# Side-chain variants of a minibinder against guanine deaminase

The target is guanine deaminase from Actinomycetes, an enzyme that converts guanine to xanthine.

Target sequence, possibly a single domain: MTDFLQHVLTKAVAASLAHVESGGIPFVGVIVDGERVLSEFGVNRVHETGDPTAHAEIVAIRDALAASGRTELRGTILLATGEPCGMCYRYALDTGITDIRVAVPRDEVAALGFDYRDSYRSFGITDTIRGSHMHPLRVPGDTEPFTRFLSLHNI

Starting minibinder, 88 residues: GRKLLSDKAVAEAQRLADDVETGKRRLTIVEIAFLAVVWMRLDKERDTLDPFYRALYERVQRVFMRIAREEFGILDDNPSVSFDFFIS

The two are predicted to dock like this:
Amino acid sequence: MTDFLQHVLTKAVAASLAHVESGGIPFVGVIVDGERVLSEFGVNRVHETGDPTAHAEIVAIRDALAASGRTELRGTILLATGEPCGMCYRYALDTGITDIRVAVPRDEVAALGFDYRDSYRSFGITDTIRGSHMHPLRVPGDTEPFTRFLSLHNI
Amino acid sequence: GRKLLSDKAVAEAQRLADDVETGKRRLTIVEIAFLAVVWMRLDKERDTLDPFYRALYERVQRVFMRIAREEFGILDDNPSVSFDFFIS
Repeated sequence: MTDFLQHVLTKAVAASLAHVESGGIPFVGVIVDGERVLSEFGVNRVHETGDPTAHAEIVAIRDALAASGRTELRGTILLATGEPCGMCYRYALDTGITDIRVAVPRDEVAALGFDYRDSYRSFGITDTIRGSHMHPLRVPGDTEPFTRFLSLHNI
Repeated sequence: GRKLLSDKAVAEAQRLADDVETGKRRLTIVEIAFLAVVWMRLDKERDTLDPFYRALYERVQRVFMRIAREEFGILDDNPSVSFDFFIS
């Protein structure tokens, strides 16, 4: 039953593109439980908060915890427009999230110029761990926020 | 020389580097991500950079490492590892 997940992730991609148009980076995260959306769309908030860990996925996870009153997110799904870095994977797993659906996987995100593939070793995210938890979920236009960022900044 | 970056991207990278080197201001996450993408494009061609791009590559690397060390306390000497903390 991926129709609901594809629908939410398609909306997250649209939100990512809008965020890029308004001066952000092309990453959105969102937490889902069954057919409920548990969080707002998370975007990077490092500048606003001064917290260098406030990446899109961590912002979404924190929002889901606060909104639900839960202390962990076992049984939920993280949807990500670009594959999480190693830090965000570690936080998701430590919070109990074991199912991570990704529109644009890390090798393609890296080919688009956003190469954080060195982060995984530092946070203990082995290929086996990644393969057990990450599942690609391609949606229409999922690379557009990344290519739009490059175009907007003349890269 | 082979053109690896638009003139606008070069000018913006140099302007951001100036702001960091002079201590004028902190860069936003978008500006840090821009520098990271510029660095990665130059790094892909690091063995064949002409002197202009070599200088830019080395400058952007120094600026990026300064941000990581001074603003975020990241002490790793590998630019790729330090970069990973600023995008995603």

The site is built from loops and helices. It mixes aromatic target residues, including Phe27, Phe114 and Tyr116, with aliphatic ones such as Val46 and Ile155 and polar ones such as Asn44, His55 and Asp115. The binder meets it mainly through helix 2, helix 4 and its C-terminal tail.

All structures and binding effects here are computed, not measured. Each variant is made from the best design so far and compared with it, and mutations carry forward only where stated.

## 1. Phe34Trp + Arg41Asp + Phe72Met

In binder helix 2, Phe34 rests against target His153 and Ile155, and Arg41 also meets Ile155. In helix 3, Phe72 touches target Val46. The combination is computed to be strongly unfavorable. No reliable complex emerges, so the effects of a larger ring, a reversed charge and a lost ring cannot be separated.

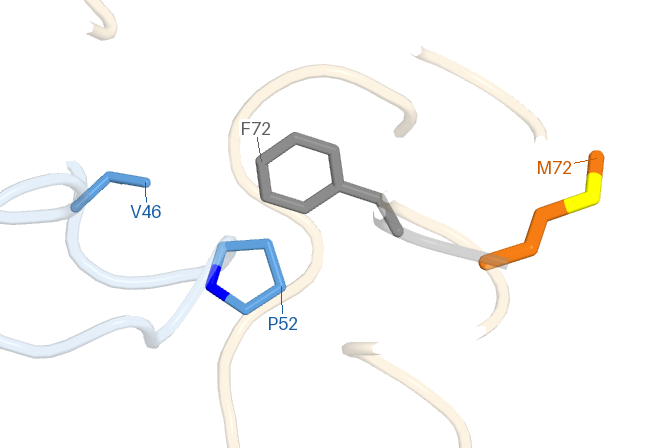
Phe72Met overlaid on the earlier design's pose, with the old side chain gray, the new one orange and target Val46 and Pro52 blue. Here and below, any dashes link polar atoms that lie close in one sampled model; the description keeps to bonds found in a majority of the models.

## 2. Phe72Tyr

This mutation adds a hydroxyl to the binder ring lying against target Val46. It is computed to be favorable, and the variant becomes the best design so far. Tyr72 keeps Val46 and also reaches target Gly50, while binder Val30 and Val37 lose touch with target Phe149 and Gly113, respectively. The ring may sit better in this setting, though the contacts show no specific role for the hydroxyl.

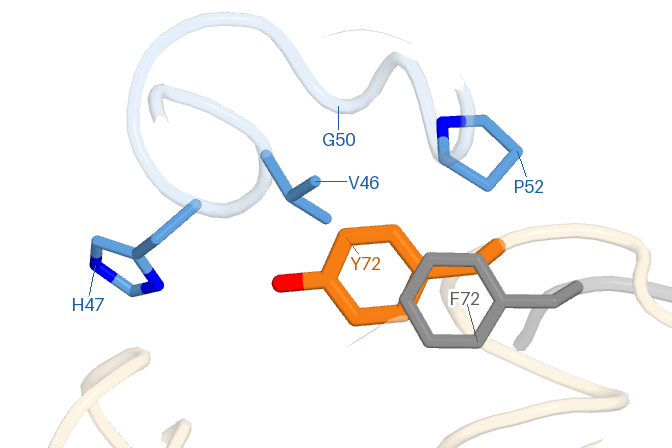
Phe72Tyr beside target Val46, His47, Gly50 and Pro52.

## 3. Ser88Gln

The binder's terminal Ser88 touches target Tyr116 and hydrogen-bonds to His55, while its backbone bonds to target Asn44 and His55. Glutamine is computed to be about neutral, so serine stays. The longer residue contacts target Phe27, His55, Glu57, Pro84 and Cys85, with hydrogen bonds to Glu57 and the Cys85 backbone. These gains may simply offset the bonds serine made.

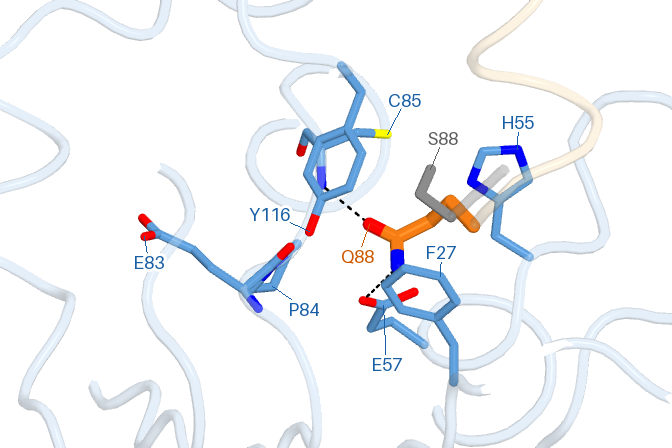
Ser88Gln among target Phe27, His55, Glu57, Pro84, Cys85 and Tyr116.

## 4. Ala9Gly

Ala9, in binder helix 1, only grazes target Asn154. Removing its methyl group is computed to be strongly unfavorable, and the binder can no longer be placed with confidence. So faint a contact hardly explains this. Glycine's flexibility may instead destabilize the helix or its packing within the binder.

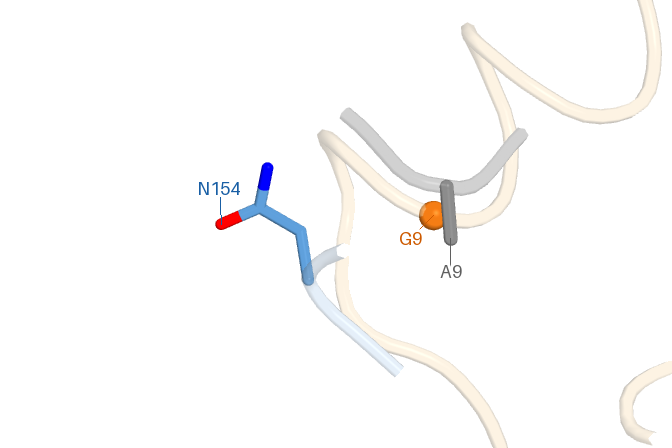
Ala9Gly near target Asn154.

## 5. Phe85Tyr

In binder helix 4, Phe85 lies against target Pro52 and Met87, and its backbone hydrogen-bonds to target His55. Adding a hydroxyl is computed to be unfavorable. Tyr85 keeps these contacts and helix 2 gains some, but binder Asp84 loses its hydrogen bond to the target Ser119 backbone. That loss, or a polar group in nonpolar surroundings, could account for the cost.

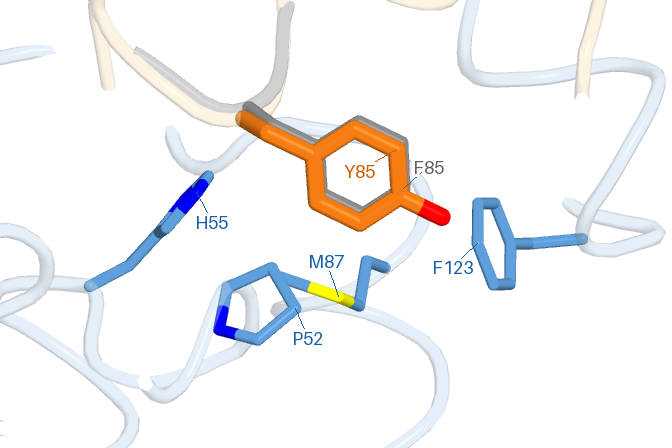
Phe85Tyr with target Pro52, His55, Met87 and Phe123.

## 6. Ile87Ala

Ile87, in the binder's tail, nestles against target Phe114 and Tyr116. The computed effect of shortening it is unfavorable. Alanine only brushes those rings and target Phe27, which suggests that this aromatic patch needs a larger hydrophobic partner.

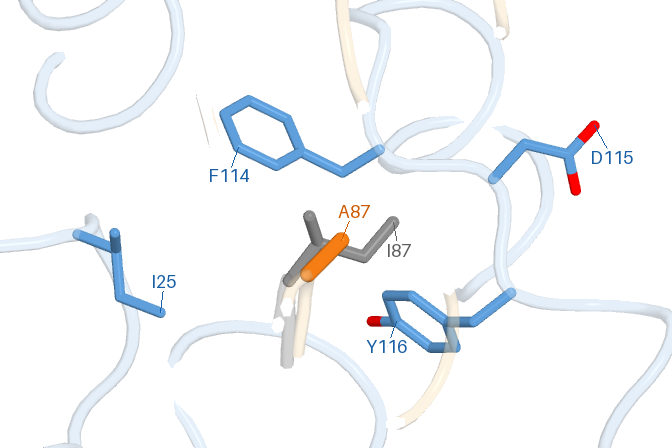
Ile87Ala beside target Ile25, Phe114, Asp115 and Tyr116.

## 7. Ala9Met + Tyr72Gln + Ser88Ala

Binder Ala9 skims target Asn154, Tyr72 covers target Val46 and Gly50, and Ser88 bonds to target Asn44 and His55 while touching Tyr116. Together the mutations are computed to be strongly unfavorable, with no dependable bound structure. Crowding at position 9 or loss of the ring or serine hydroxyl could contribute, but none is isolated.

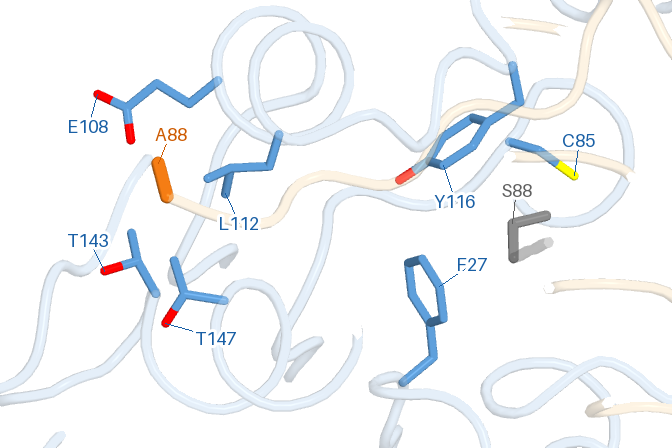
Ser88Ala overlaid on the earlier design's pose, with target residues including Phe27, Cys85 and Tyr116.

## 8. Phe34Leu

Binder Phe34 spans His153 and Ile155 at the end of the target chain. Leucine here is computed to be unfavorable. It retains His153 but loses Ile155, and the binder's Ser88 backbone loses its bond to target His55. Although binder Val30 gains contacts, the smaller Leu34 probably covers this patch less well than a flat ring.

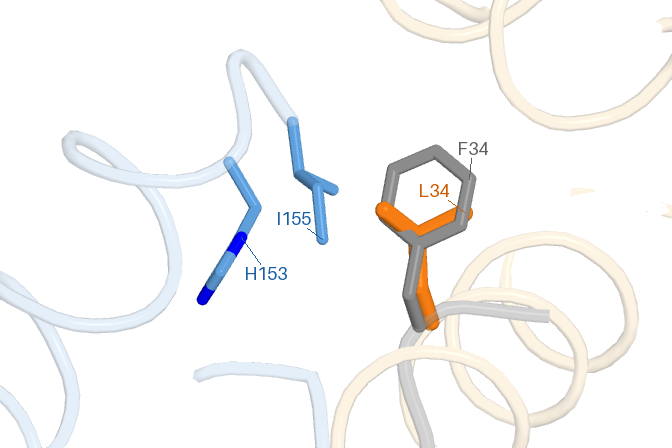
Phe34Leu next to target His153 and Ile155.

## 9. Val30Ile

Val30, in binder helix 2, sits against target Gly23 and Gly24. Lengthening it by one carbon is computed to be strongly unfavorable, and the modelled binding arrangement becomes uncertain. Glycines let a side chain approach the backbone closely, so there may be no room for extra bulk.

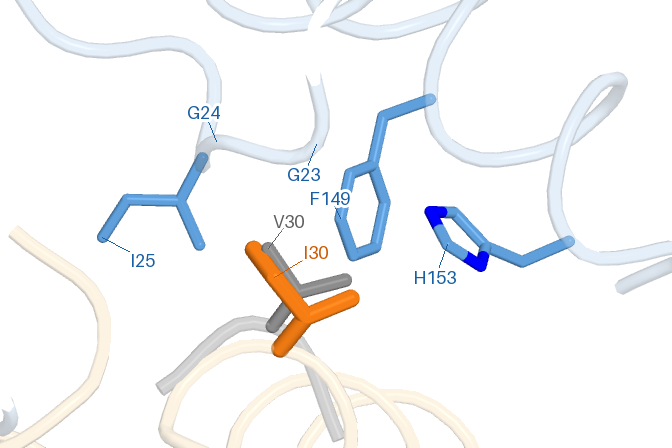
Val30Ile with target Gly23, Gly24, Ile25, Phe149 and His153.

## 10. Lys8Leu + Arg41Val + Val81Asp

Binder Lys8 contacts target Asn154, Arg41 meets target Ile155, and Val81 lightly touches target Asp118. This set is computed to be strongly unfavorable and yields no trustworthy complex. Repulsion between the new Asp81 and target Asp118 is plausible, but replacing the long basic side chains could matter as much.

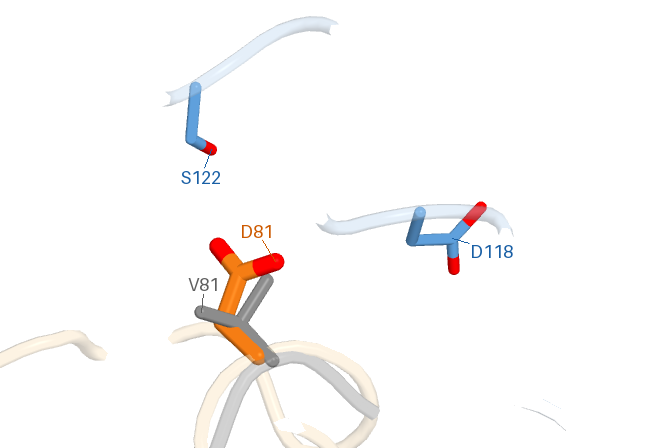
Val81Asp near target Asp118 and Ser122.

## 11. Met40Tyr

From binder helix 2, Met40 leans on target Asp115. Tyrosine in its place is computed to be unfavorable. It keeps that contact, adds a hydrogen bond to Asp115 and reaches target Gly113, while binder Val30 and Val37 also gain contacts. The contacts do not explain the result, a reminder that a busier interface need not be a better one.

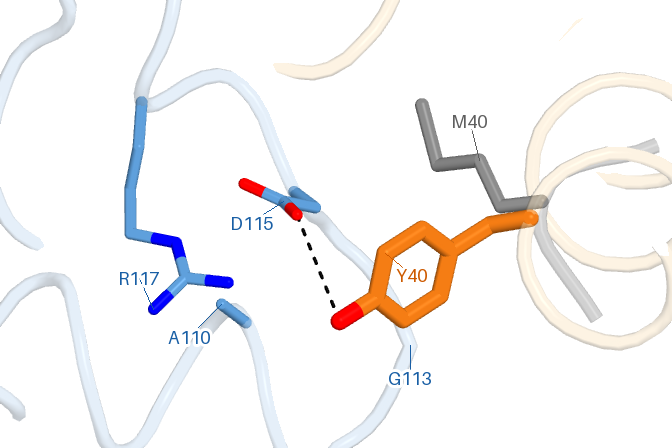
Met40Tyr among target Ala110, Gly113, Asp115 and Arg117.

## 12. Val37Asp

Val37, also in binder helix 2, makes hydrophobic contact with target Phe114 and Ile155. Introducing aspartate is computed to be strongly unfavorable, leaving the binder without a convincing placement. A carboxylate here would probably have to shed water with no polar partner to compensate.

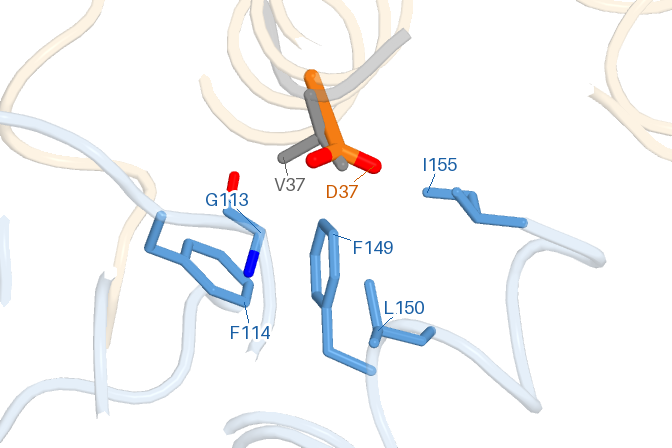
Val37Asp overlaid on the earlier design's pose, with target Gly113, Phe114, Phe149, Leu150 and Ile155.

## 13. Ile29Gly

In the best design so far, Ile29 of helix 2 presses against target Asn44 and His47. Removing the side chain is computed to be strongly favorable, and Gly29 is carried forward with Tyr72.

Glycine only grazes His47. Binder Val30 loses target Gly24, and the backbones of binder Leu27 and Ser88 lose hydrogen bonds to target His47 and His55, respectively. These losses cannot explain the gain. One possibility is that isoleucine crowds the target or strains the binder, and glycine relieves this.

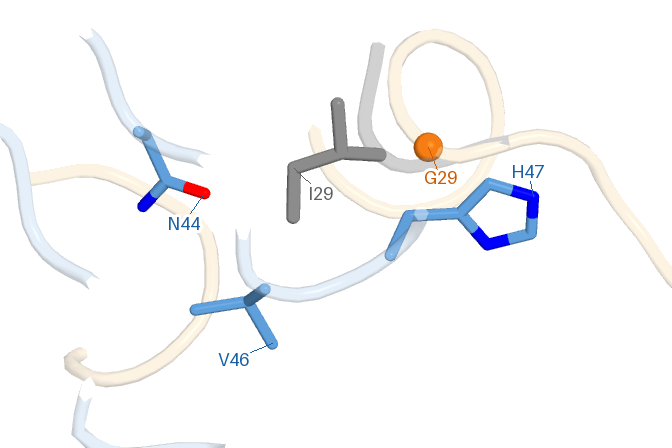
Ile29Gly beside target Asn44, Val46 and His47.

## 14. Phe86Gly

Phe86, in binder helix 4, rests on target Val46. The change to glycine is computed to be unfavorable. Only faint contacts with target Ile25 and Asn44 remain, and neighboring binder Phe85 loses target Met87 and its backbone bond to His55. Binder Ser88 also rearranges, bonding to the target Ala56 backbone. The ring likely both covers Val46 and steadies this end of the binder.

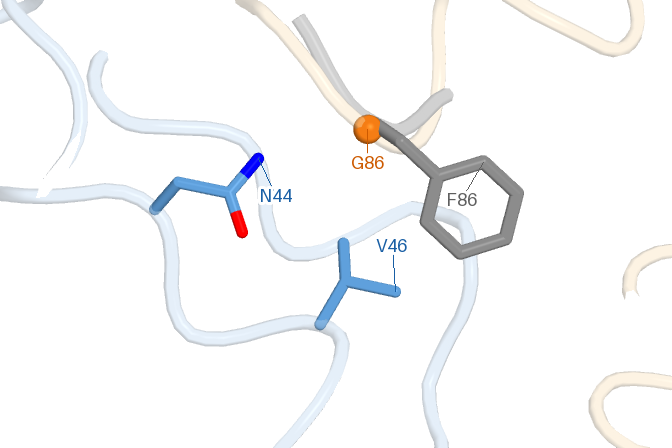
Phe86Gly near target Asn44 and Val46.

## 15. Tyr72Phe

Binder Tyr72 now contacts target Val46, His47 and Gly50 and hydrogen-bonds to His47. Returning to phenylalanine is computed to make little difference, so tyrosine stays. Phe72 touches the same residues without that bond, while the binder's Leu27 backbone bonds to His47 instead. With Gly29 present, the hydroxyl appears dispensable, so its earlier benefit seems to depend on context.

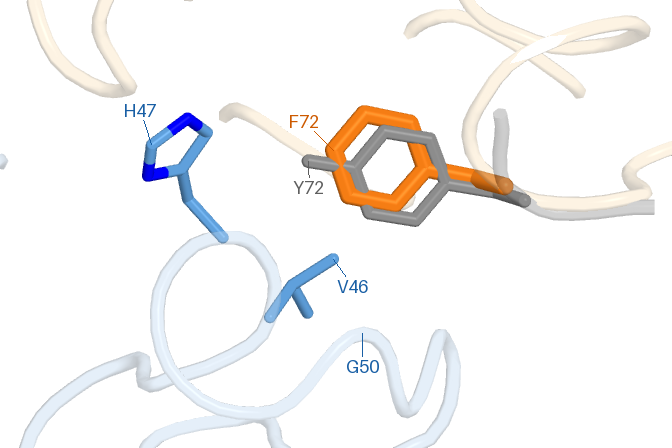
Tyr72Phe with target Val46, His47 and Gly50.

## 16. Tyr72Met

Here a flexible chain replaces the binder ring that covers target Val46, His47 and Gly50. The exchange is computed to be unfavorable. Met72 reaches the same residues without the His47 hydrogen bond, and binder Leu27 and Ile32 pick up contacts with that histidine. Since phenylalanine also lacks the bond at no clear cost, the missing aromatic ring is the likelier cause.

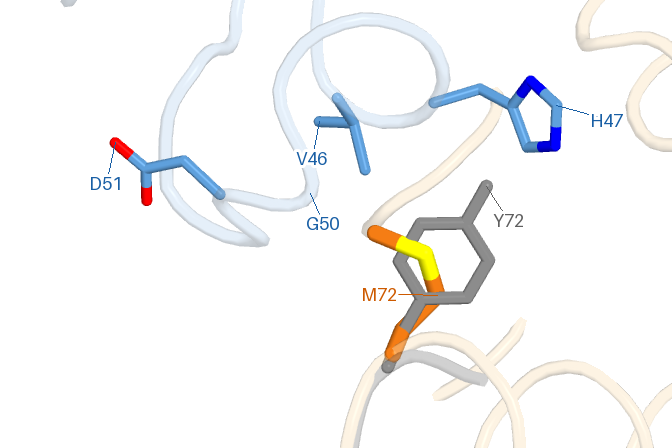
Tyr72Met beside target Val46, His47, Gly50 and Asp51.

## 17. Val30Thr + Asp84Ser + Ser88Gln

Binder Val30 touches target Gly23 and Phe149, and Asp84 touches target Tyr116 and Ser119. Binder Ser88 contacts target Phe27 and Tyr116 and bonds to Asn44 and His55. The combination is computed to be favorable, and all three mutations are kept.

Thr30, similar in size to valine, hydrogen-bonds to the target Gly23 backbone. Ser84 keeps Tyr116 and removes a negative charge from the helix facing target Asp118. Gln88 settles among target Phe27, His55, Glu57, Pro84, Cys85 and Tyr116, bonding to Glu57 and the Cys85 backbone, while its own backbone pairs with that of target Ala56. Glutamine alone is neutral in the earlier background, and no single mutation can be credited here.

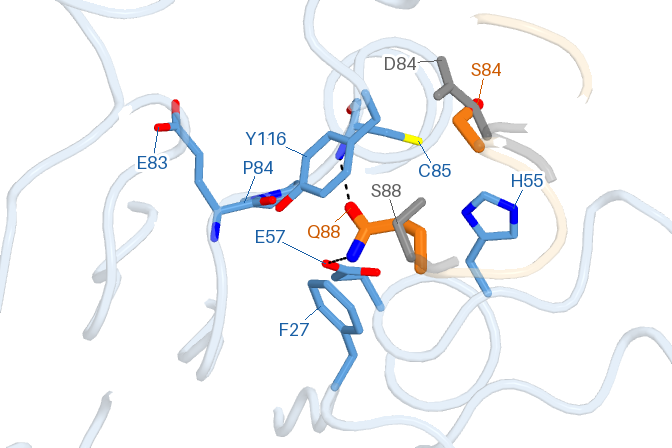
Ser88Gln + Asp84Ser with target Phe27, His55, Glu57, Pro84, Cys85 and Tyr116.

## 18. Phe34Ala + Met40Asn + Tyr72Ser

Binder Phe34 meets target His153 and Ile155, Met40 meets target Phe114 and Asp115, and Tyr72 meets target Val46, His47 and Gly50. Shrinking all three is computed to be unfavorable. Ala34 touches target Phe149 and His153 but misses Ile155. Asn40 keeps Asp115 and trades Phe114 for a bond to the target Gly113 backbone, while Ser72 merely skims target Pro52. Reduced nonpolar coverage is a likely cause, though each mutation's share is unknown.

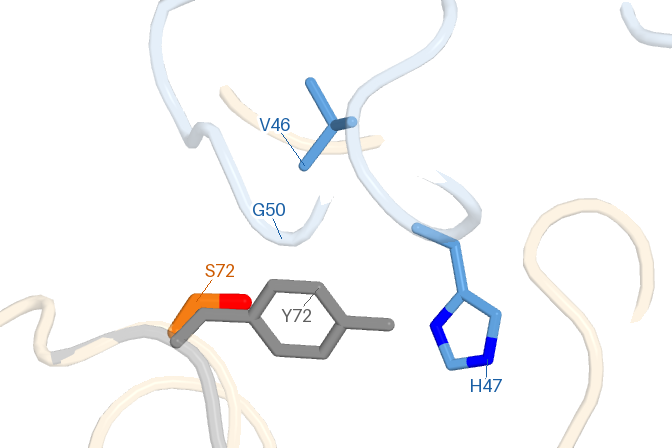
Tyr72Ser near target Val46, His47 and Gly50.

## The best design overall

Variant 17 is the best design, differing from the start by Ile29Gly + Val30Thr + Phe72Tyr + Asp84Ser + Ser88Gln. It is computed to be far more favorable than the start, and its interface is predicted with confidence.

Final sequence: GRKLLSDKAVAEAQRLADDVETGKRRLTGTEIAFLAVVWMRLDKERDTLDPFYRALYERVQRVFMRIAREEYGILDDNPSVSFSFFIQ

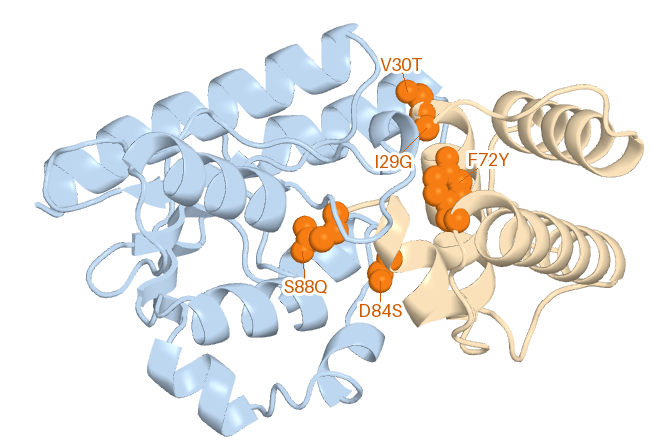
The whole final complex, with the target pale blue, the binder pale orange and side chains that differ from the start as orange spheres.

## What this target wants from a binder

The predictions favor well-fitted hydrophobic side chains across the interface. On binder helix 2, these are phenylalanine at 34 against target His153 and Ile155, valine at 37 against target Phe114 and Ile155, and methionine at 40 beside target Phe114 and Asp115. Binder position 72 does best with an aromatic ring over target Val46, His47 and Gly50. Near the binder's C-terminus, Phe85 covers target Pro52 and Met87, Phe86 covers target Val46, and Ile87 fits against target Phe114 and Tyr116.

Small residues are preferred at binder positions 29 and 30, with glycine at the first and a valine-sized side chain at the second. Polar Thr30, Ser84 and Gln88 are favored as a set, with modelled hydrogen bonds from Thr30 to the target backbone at Gly23 and from Gln88 to target Ala56, Glu57 and Cys85.

The predictions argue against extra bulk at binder position 30, a negative charge at 37, tyrosine at 40 or 85, glycine at the helical positions 9 and 86, and trimming the hydrophobic side chains at 34, 72 or 87.